The target is a translation elongation factor EFTu/EF1A C-terminal domain-containing protein from Strongyloidea.

Target sequence: MKGLGMWMGHIGAVHVTNQIKTELYLLSQEENGRKIGIRSGFTDKLFCSTWDQVARFEIAQELLMPGEHAPATVTLMRNMPFKVGIPFTLRDGGTKQTIARGIVSELLEPVTVEKYNLKKATHHDD

Starting minibinder sequence: NDDEEGDEELRRLLRELERNPEADPEFLEVFRQLLPGASPKARRRLRRIARRYLENIRRKRRQ

Modelled complex:
């Protein structure tokens, strides 16, 4: 059986996980980002290296406004190879517009995730 | 001041990364975008990340 050998381009020192700490920048409105902020539980599509998947954000402050930075813990559905310093972007699922950028600051232990737990957070209407 | 010294170090780190062919251009692009609005605490965290990233690049190639 050779199916498992297809990822034999082994990422030896790279940590494989679905949970990371990041520095997250929410693009300002002038940068064509969001008009409103985001809170913990926010989800959207995260792009990193050659892959993308939906990510859930737990933000180190109550509200992250456009133009602001915050540490954020990111949880993914699937484990991916990471190391510190890997950059990523977050795009709005509808417009495909980049709404946030970030870099990986720390690798965390993998967690078990059910699909609904990564569903889109309710938008703030105010 | 600490902020001035930190900013000088950030500029130095960026110059080193910009001239290193192994530095990921996407890292540099995102990093430059994070700086203009960063709080003092965020700048300190970004500085640490840049140092670690540069160290990783140098160790990988120079060893």
């Amino acid at each position: 059986m050779k199916g498992l050998g297809m990822w034999m381009g082994h990422i030896g020192a790279v940590h494989v996980t679905n949970q990371i700490k990041t520095e997250l920048y929410l693009l300002s409105q002038e940068e064509n980002g969001r008009k409103i902020g985001i809170r913990s539980g926010f989800t959207d599509k995260l792009f990193c290296s050659t892959w993308d998947q939906v990510a859930r954000f737990e933000i180190a402050q109550e509200l992250l406004m456009p133009g602001e930075h915050a540490p954020a813990t990111v949880t993914l559905m699937r484990n991916m190879p990471f190391k510190v310093g890997i950059p990523f972007t977050l795009r709005d699922g509808g417009t495909k517009q980049t709404i946030a950028r970030g870099i990986v600051s720390e690798l965390l232990e993998p967690v078990t995730v059910e699909k609904y737990n990564l569903k889109k957070a309710t938008h703030h209407d105010d | 001041n600490d902020d001035e010294e930190g900013d000088e170090e950030l500029r130095r780190l960026l110059r080193e990364l910009e001239r290193n062919p192994e530095a990921d251009p996407e890292f540099l692009e995102v990093f430059r975008q994070l700086l203009p609005g960063a709080s003092p605490k965020a700048r300190r965290r970004l500085r640490r990340i840049a140092r670690r990233y540069l160290e990783n690049i140098r160790r990988k190639r120079r060893q």

All structures and binding outcomes here are computed predictions, not measurements.

## Trial 1: Phe31

What happens when the binder's phenylalanine 31 is mutated to arginine?

Prediction: The variant ranks worse than its parent, the starting design. Phe31 rests against target Ile103, whereas the arginine variant has no reliable pose. A charged side chain probably suits this nonpolar contact poorly.

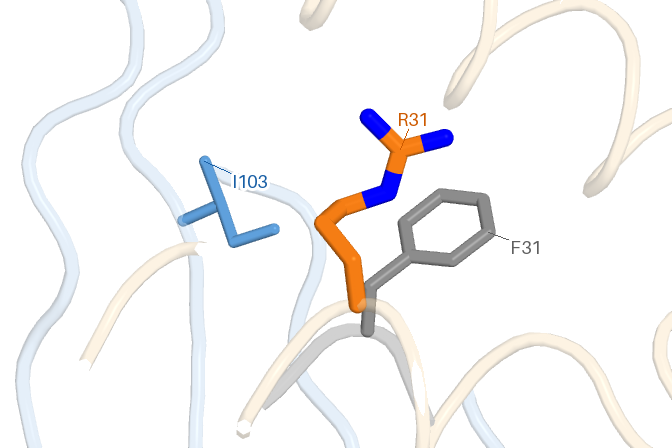
Phenylalanine 31 to arginine, with the old side chain in gray, the new one in orange and target Ile103 in blue. These views use one predicted model apiece and draw its polar contacts as dashes; some don't hold up in repeat predictions, and the text doesn't count them.

## Trial 2: Glu26

Does changing glutamate 26 to asparagine matter?

Prediction: The two rank about equally, so the parent stays. Both side chains lie against target Pro87, suggesting that this contact does not need a negative charge.

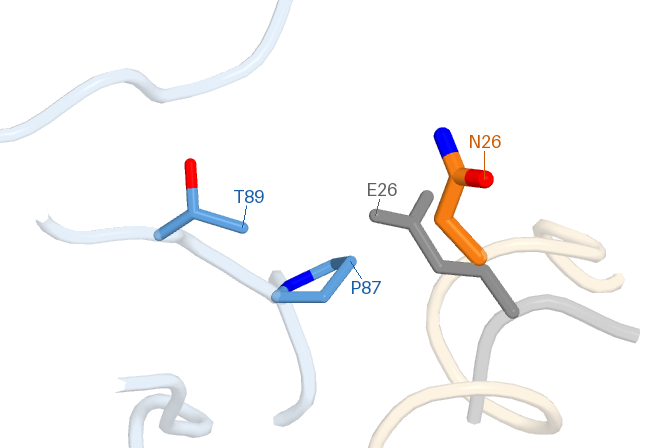
Glutamate 26 to asparagine, with target Pro87 and Thr89.

## Trial 3: Tyr53

How does tyrosine 53 to histidine fare?

Prediction: It is expected to weaken binding. Tyr53, on the binder's third helix, covers target Gly85, and the histidine variant cannot be placed with confidence. Glycine leaves the backbone accessible, and the larger ring may cover it better.

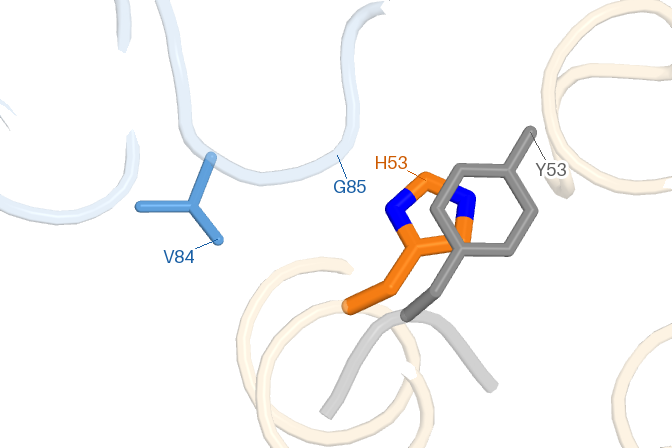
Tyrosine 53 to histidine, with target Val84 and Gly85.

## Trial 4: Tyr53

What about tyrosine 53 to glutamine?

Prediction: This also scores below the parent. No dependable pose emerges to replace the contact with target Gly85. Both smaller, more polar replacements do worse, which suggests a preference for a broad aromatic face.

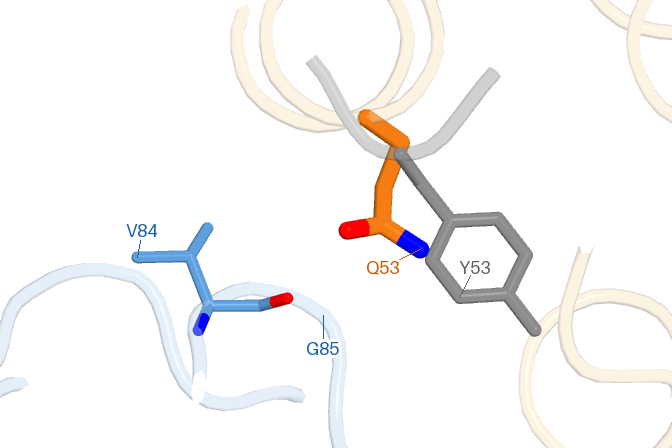
Tyrosine 53 to glutamine, with target Val84 and Gly85.

## Trial 5: Glu29 and Leu34

What comes of pairing glutamate 29 to valine with leucine 34 to tyrosine?

Prediction: The pair is computed to be unfavorable. On the parent's second helix, Glu29 forms a salt bridge with target Arg101, and Leu34 touches target Tyr25 and Ile103. The variant's pose is uncertain, and either the lost charge or the added bulk could be responsible.

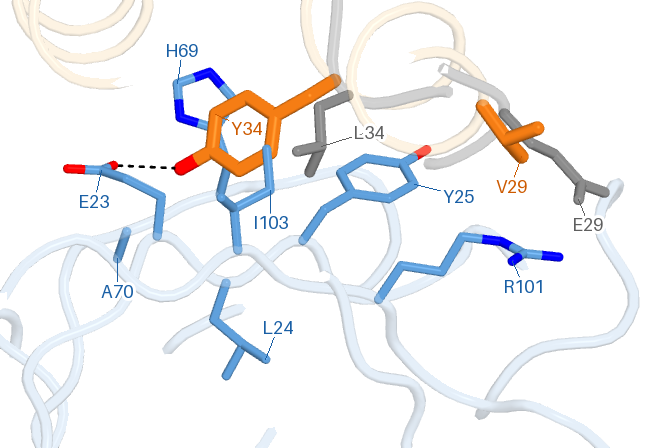
Leucine 34 to tyrosine and glutamate 29 to valine, with target residues including Tyr25, Arg101 and Ile103.

## Trial 6: Leu34

What does leucine 34 to threonine do alone?

Prediction: It ranks far worse. Leucine reaches target Tyr25 and Ile103, while the threonine variant finds no convincing placement. Threonine may be too short and polar for this patch, and it is also less suited to a helix.

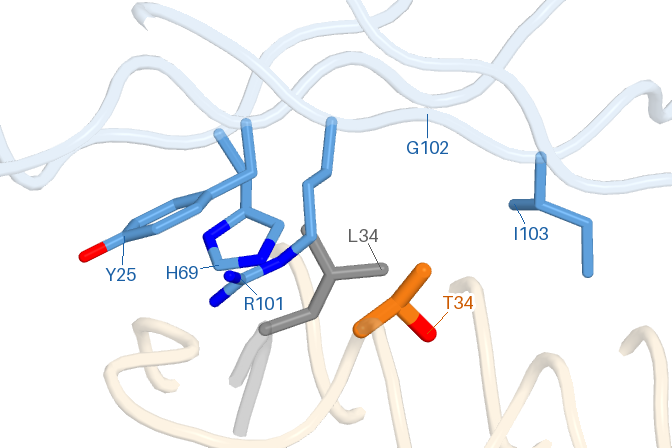
Leucine 34 to threonine, with target residues including Tyr25, His69 and Ile103.

## Trial 7: Gln33 and Ile49

How do glutamine 33 to aspartate and isoleucine 49 to phenylalanine fare together?

Prediction: The variant is expected to be a weaker binder. In the parent, Gln33 hydrogen bonds to target Arg101, and Ile49 sits against target Glu23, Ile103 and Ser105. Shorter reach at 33 or crowding at 49 might matter, but the new pose is unreliable and neither mutation is isolated.

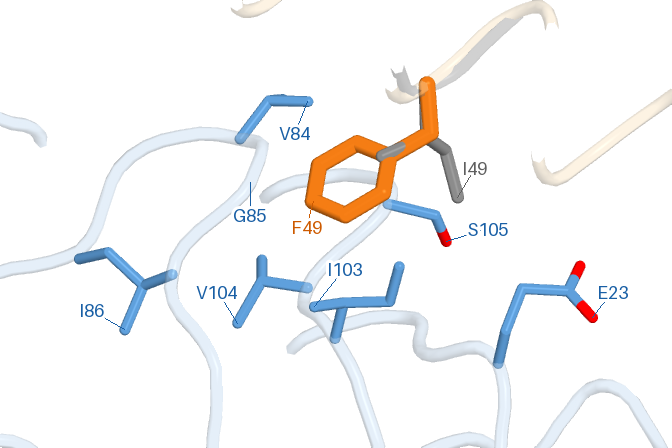
Isoleucine 49 to phenylalanine, overlaid on the parent's pose, with target residues including Glu23, Ile103 and Ser105.

## Trial 8: Val30

What follows from valine 30 to glutamate?

Prediction: It scores about level with the parent, which is retained. Val30 contacts target Pro87, Arg101 and Gly102. The variant adopts a different pose, where Glu30 forms a salt bridge with target Arg34 and hydrogen bonds to the target backbone at Lys35, Ile36 and Gly37. The tie therefore does not show that glutamate fits the original site.

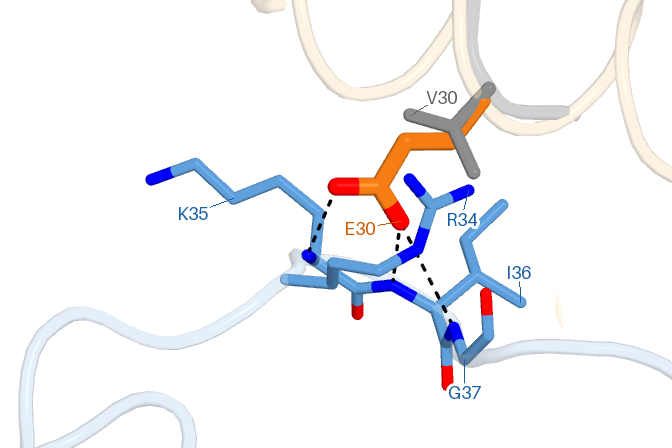
Valine 30 to glutamate, with the old binder overlaid on the new pose beside target Arg34, Lys35, Ile36 and Gly37.

## Trial 9: Asn56

What is the effect of asparagine 56 to glutamine?

Prediction: It is predicted to strengthen binding, and the variant becomes the parent. Asn56 only grazes target Val84, whereas Gln56 hydrogen bonds to its backbone and lies against target Lys83. The extra methylene plausibly brings the amide within reach. Elsewhere, binder Ile49 loses contact with target Ile103.

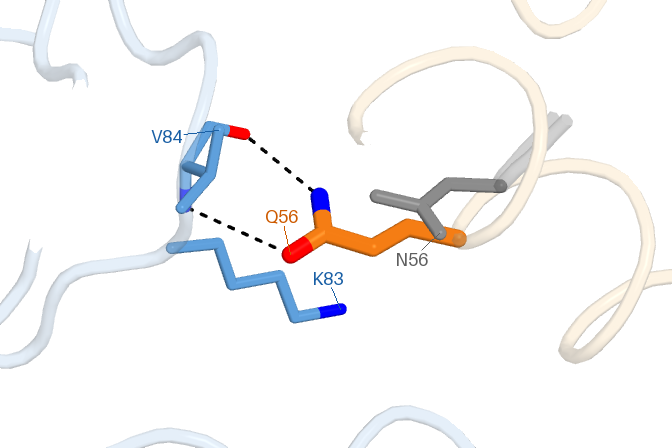
Asparagine 56 to glutamine, with target Lys83 and Val84.

## Trial 10: Ile49

How does this parent respond to isoleucine 49 to methionine?

Prediction: The mutation is computed to be strongly unfavorable. Ile49 touches target Ser105, and methionine leaves the pose unresolved. The site may prefer a compact, branched side chain to a long, flexible one, though this contact hardly explains so large a drop.

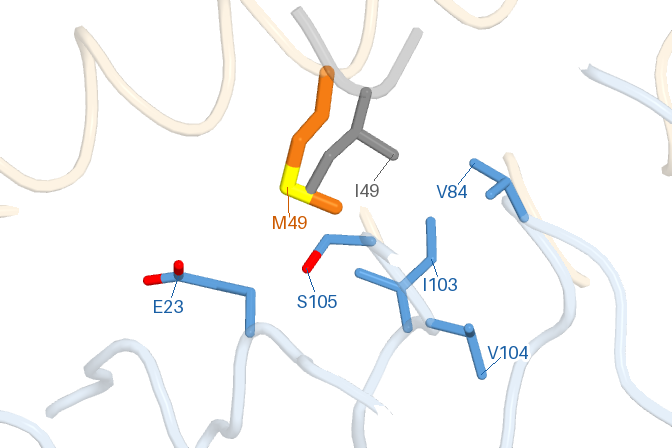
Isoleucine 49 to methionine, with target residues including Glu23, Ile103 and Ser105.

## Trial 11: Glu29 and Val30

What if glutamate 29 to aspartate accompanies valine 30 to methionine?

Prediction: The pair scores far below the parent. Glu29 pairs with target Arg101, and Val30 nestles among target Pro87, Arg101, Gly102 and Ile103. The variant has no trustworthy pose. Aspartate may fall short of the arginine, methionine may crowd the strand, or both.

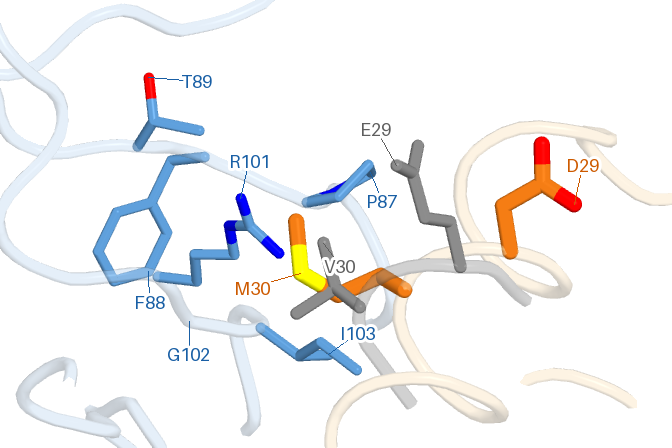
Valine 30 to methionine and glutamate 29 to aspartate, with target residues including Pro87, Arg101 and Ile103.

## Trial 12: Val30 and Arg45

Where does valine 30 to asparagine plus arginine 45 to isoleucine rank?

Prediction: It ranks far worse. A polar amide replaces the valine facing target Gly102 and Ile103, and isoleucine cannot reproduce the salt bridge from binder Arg45 to target Glu23. The pose becomes uncertain, and either change could contribute.

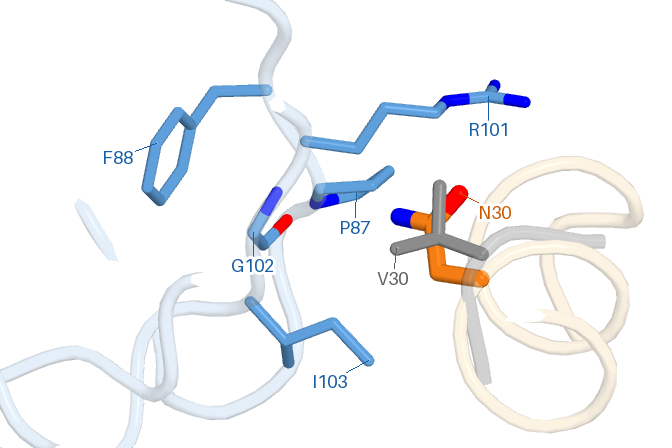
Valine 30 to asparagine, overlaid on the parent's pose, with target residues including Pro87, Gly102 and Ile103.

## Trial 13: Gln33

What happens with glutamine 33 to leucine?

Prediction: The variant is expected to be a much stronger binder and becomes the parent. Gln33 touches target Tyr25 and hydrogen bonds to target Glu31 and Arg101. Leucine gives up those bonds and packs against Tyr25 and Arg101, probably because the ring and the arginine's hydrocarbon stem suit a nonpolar partner.

Nearby, binder Leu34 and Ile49 gain contact with target Glu23, and Ile49 regains target Ile103, while binder Val30 leaves target Pro87.

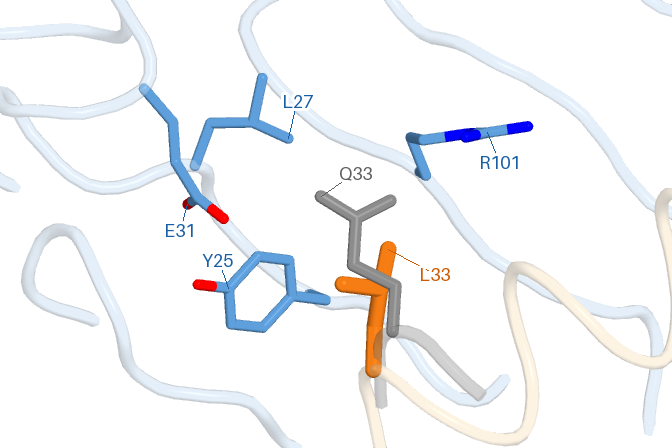
Glutamine 33 to leucine, with target Tyr25, Leu27, Glu31 and Arg101.

## Trial 14: Val30

How does valine 30 to serine compare?

Prediction: It is predicted to weaken binding greatly. Valine presses against target Arg101, Gly102 and Ile103, which serine merely brushes. Arg101 also loses its salt bridge with binder Glu26 and its packing with binder Glu29. In this pose, valine's nonpolar bulk appears to seat the helix.

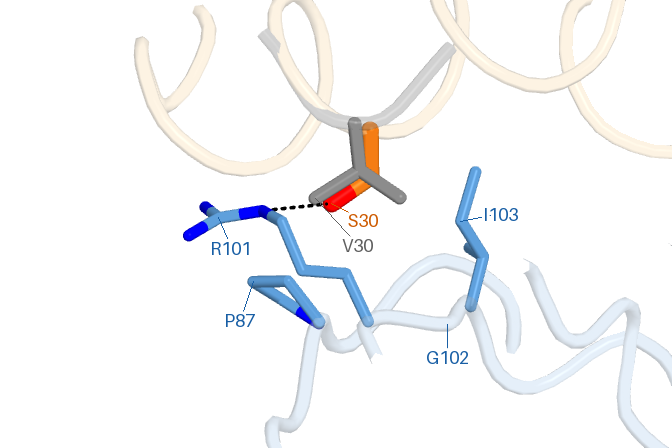
Valine 30 to serine, with target Pro87, Arg101, Gly102 and Ile103.

## Trial 15: Leu33

What does leucine 33 to phenylalanine change?

Prediction: The ranking is essentially unchanged, and leucine stays. Phe33 keeps target Tyr25 and Arg101 as partners and adds Leu27. The binder also gains contacts with target Pro87 and His69, but loses others with Gly102 and Arg101, including the salt bridge from its Glu26. These gains and losses may cancel.

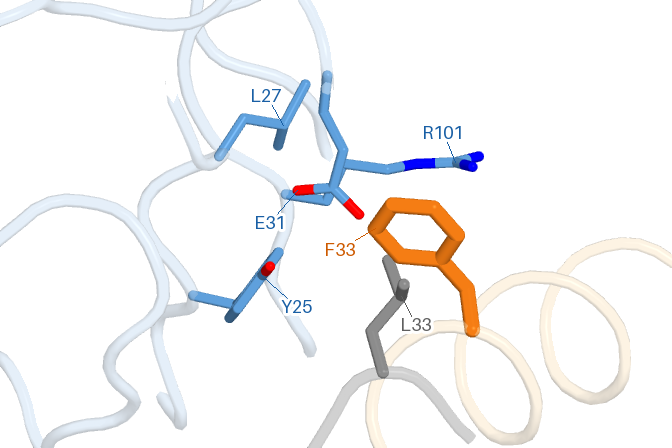
Leucine 33 to phenylalanine, with target Tyr25, Leu27, Glu31 and Arg101.

## Trial 16: Gly6 and Arg52

What results from glycine 6 to threonine with arginine 52 to isoleucine?

Prediction: The pair scores above the parent and is carried forward. Position 6, on the first helix, makes no lasting target contact in either form. Ile52 touches target Val84 as Arg52 does, and may match that nonpolar surface better, but neither mutation can be credited alone.

Binder Arg48 and Arg59 gain hydrogen bonds to the target backbone at Ser105 and Ile11, respectively. Binder Glu55 also meets Ile11, while binder Leu34 loses target Tyr25.

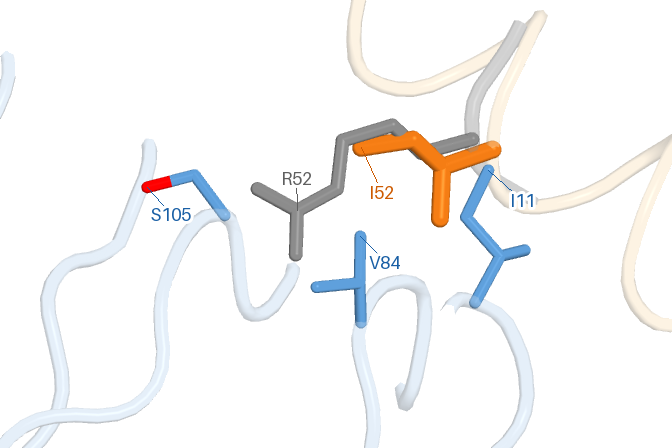
Arginine 52 to isoleucine, with target Ile11, Val84 and Ser105.

## Trial 17: Val30 and Arg45

How do valine 30 to aspartate and arginine 45 to histidine fare together?

Prediction: They are computed to be highly unfavorable. The parent's Val30 lies on target Arg101, Gly102 and Ile103, and its Arg45 pairs with target Glu23 beside Pro71. The variant cannot be placed reliably. Burying a charge at 30 and losing the salt bridge at 45 are both plausible costs.

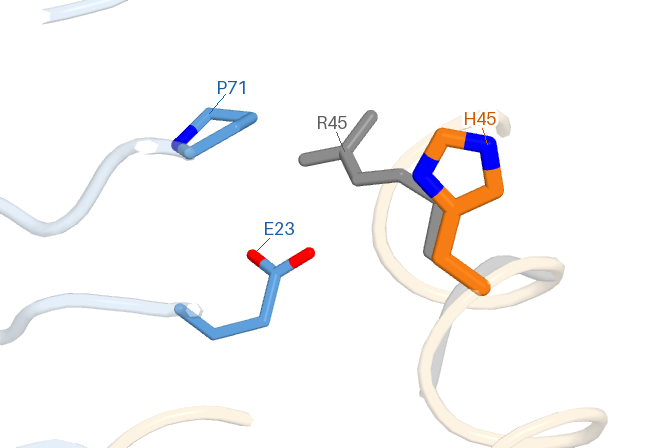
Arginine 45 to histidine, overlaid on the parent's pose, with target Glu23 and Pro71.

## Which design ranks best?

The design from trial 16 ranks far better than the start and has a confidently predicted interface. It carries glycine 6 to threonine, glutamine 33 to leucine, arginine 52 to isoleucine and asparagine 56 to glutamine.

Final sequence: NDDEETDEELRRLLRELERNPEADPEFLEVFRLLLPGASPKARRRLRRIARIYLEQIRRKRRQ

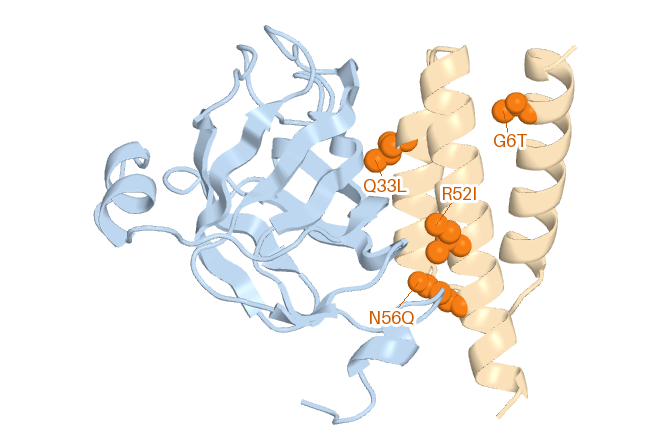
The final complex, with the target in pale blue, the binder in pale orange and the mutated side chains as orange spheres.

## What does this target want from a binder?

The predictions favor two helices laying nonpolar side chains across the target's strands. Binder Phe27, Val30, Phe31, Leu34 and Ile49 gather around target Ile103, and binder Tyr53 covers target Gly85. Position 33 favors leucine or phenylalanine against target Tyr25.

Around this core, glutamine is favored at binder position 56, where it reaches the backbone of target Val84. Binder Glu26 and Glu29 pair with target Arg101, and binder Arg45 with target Glu23, although no trial isolates the value of these salt bridges.

The predictions argue against serine at 30, arginine at 31, threonine at 34, methionine at 49, and histidine or glutamine at 53. The core appears to need side chains that are both largely nonpolar and closely fitted in shape.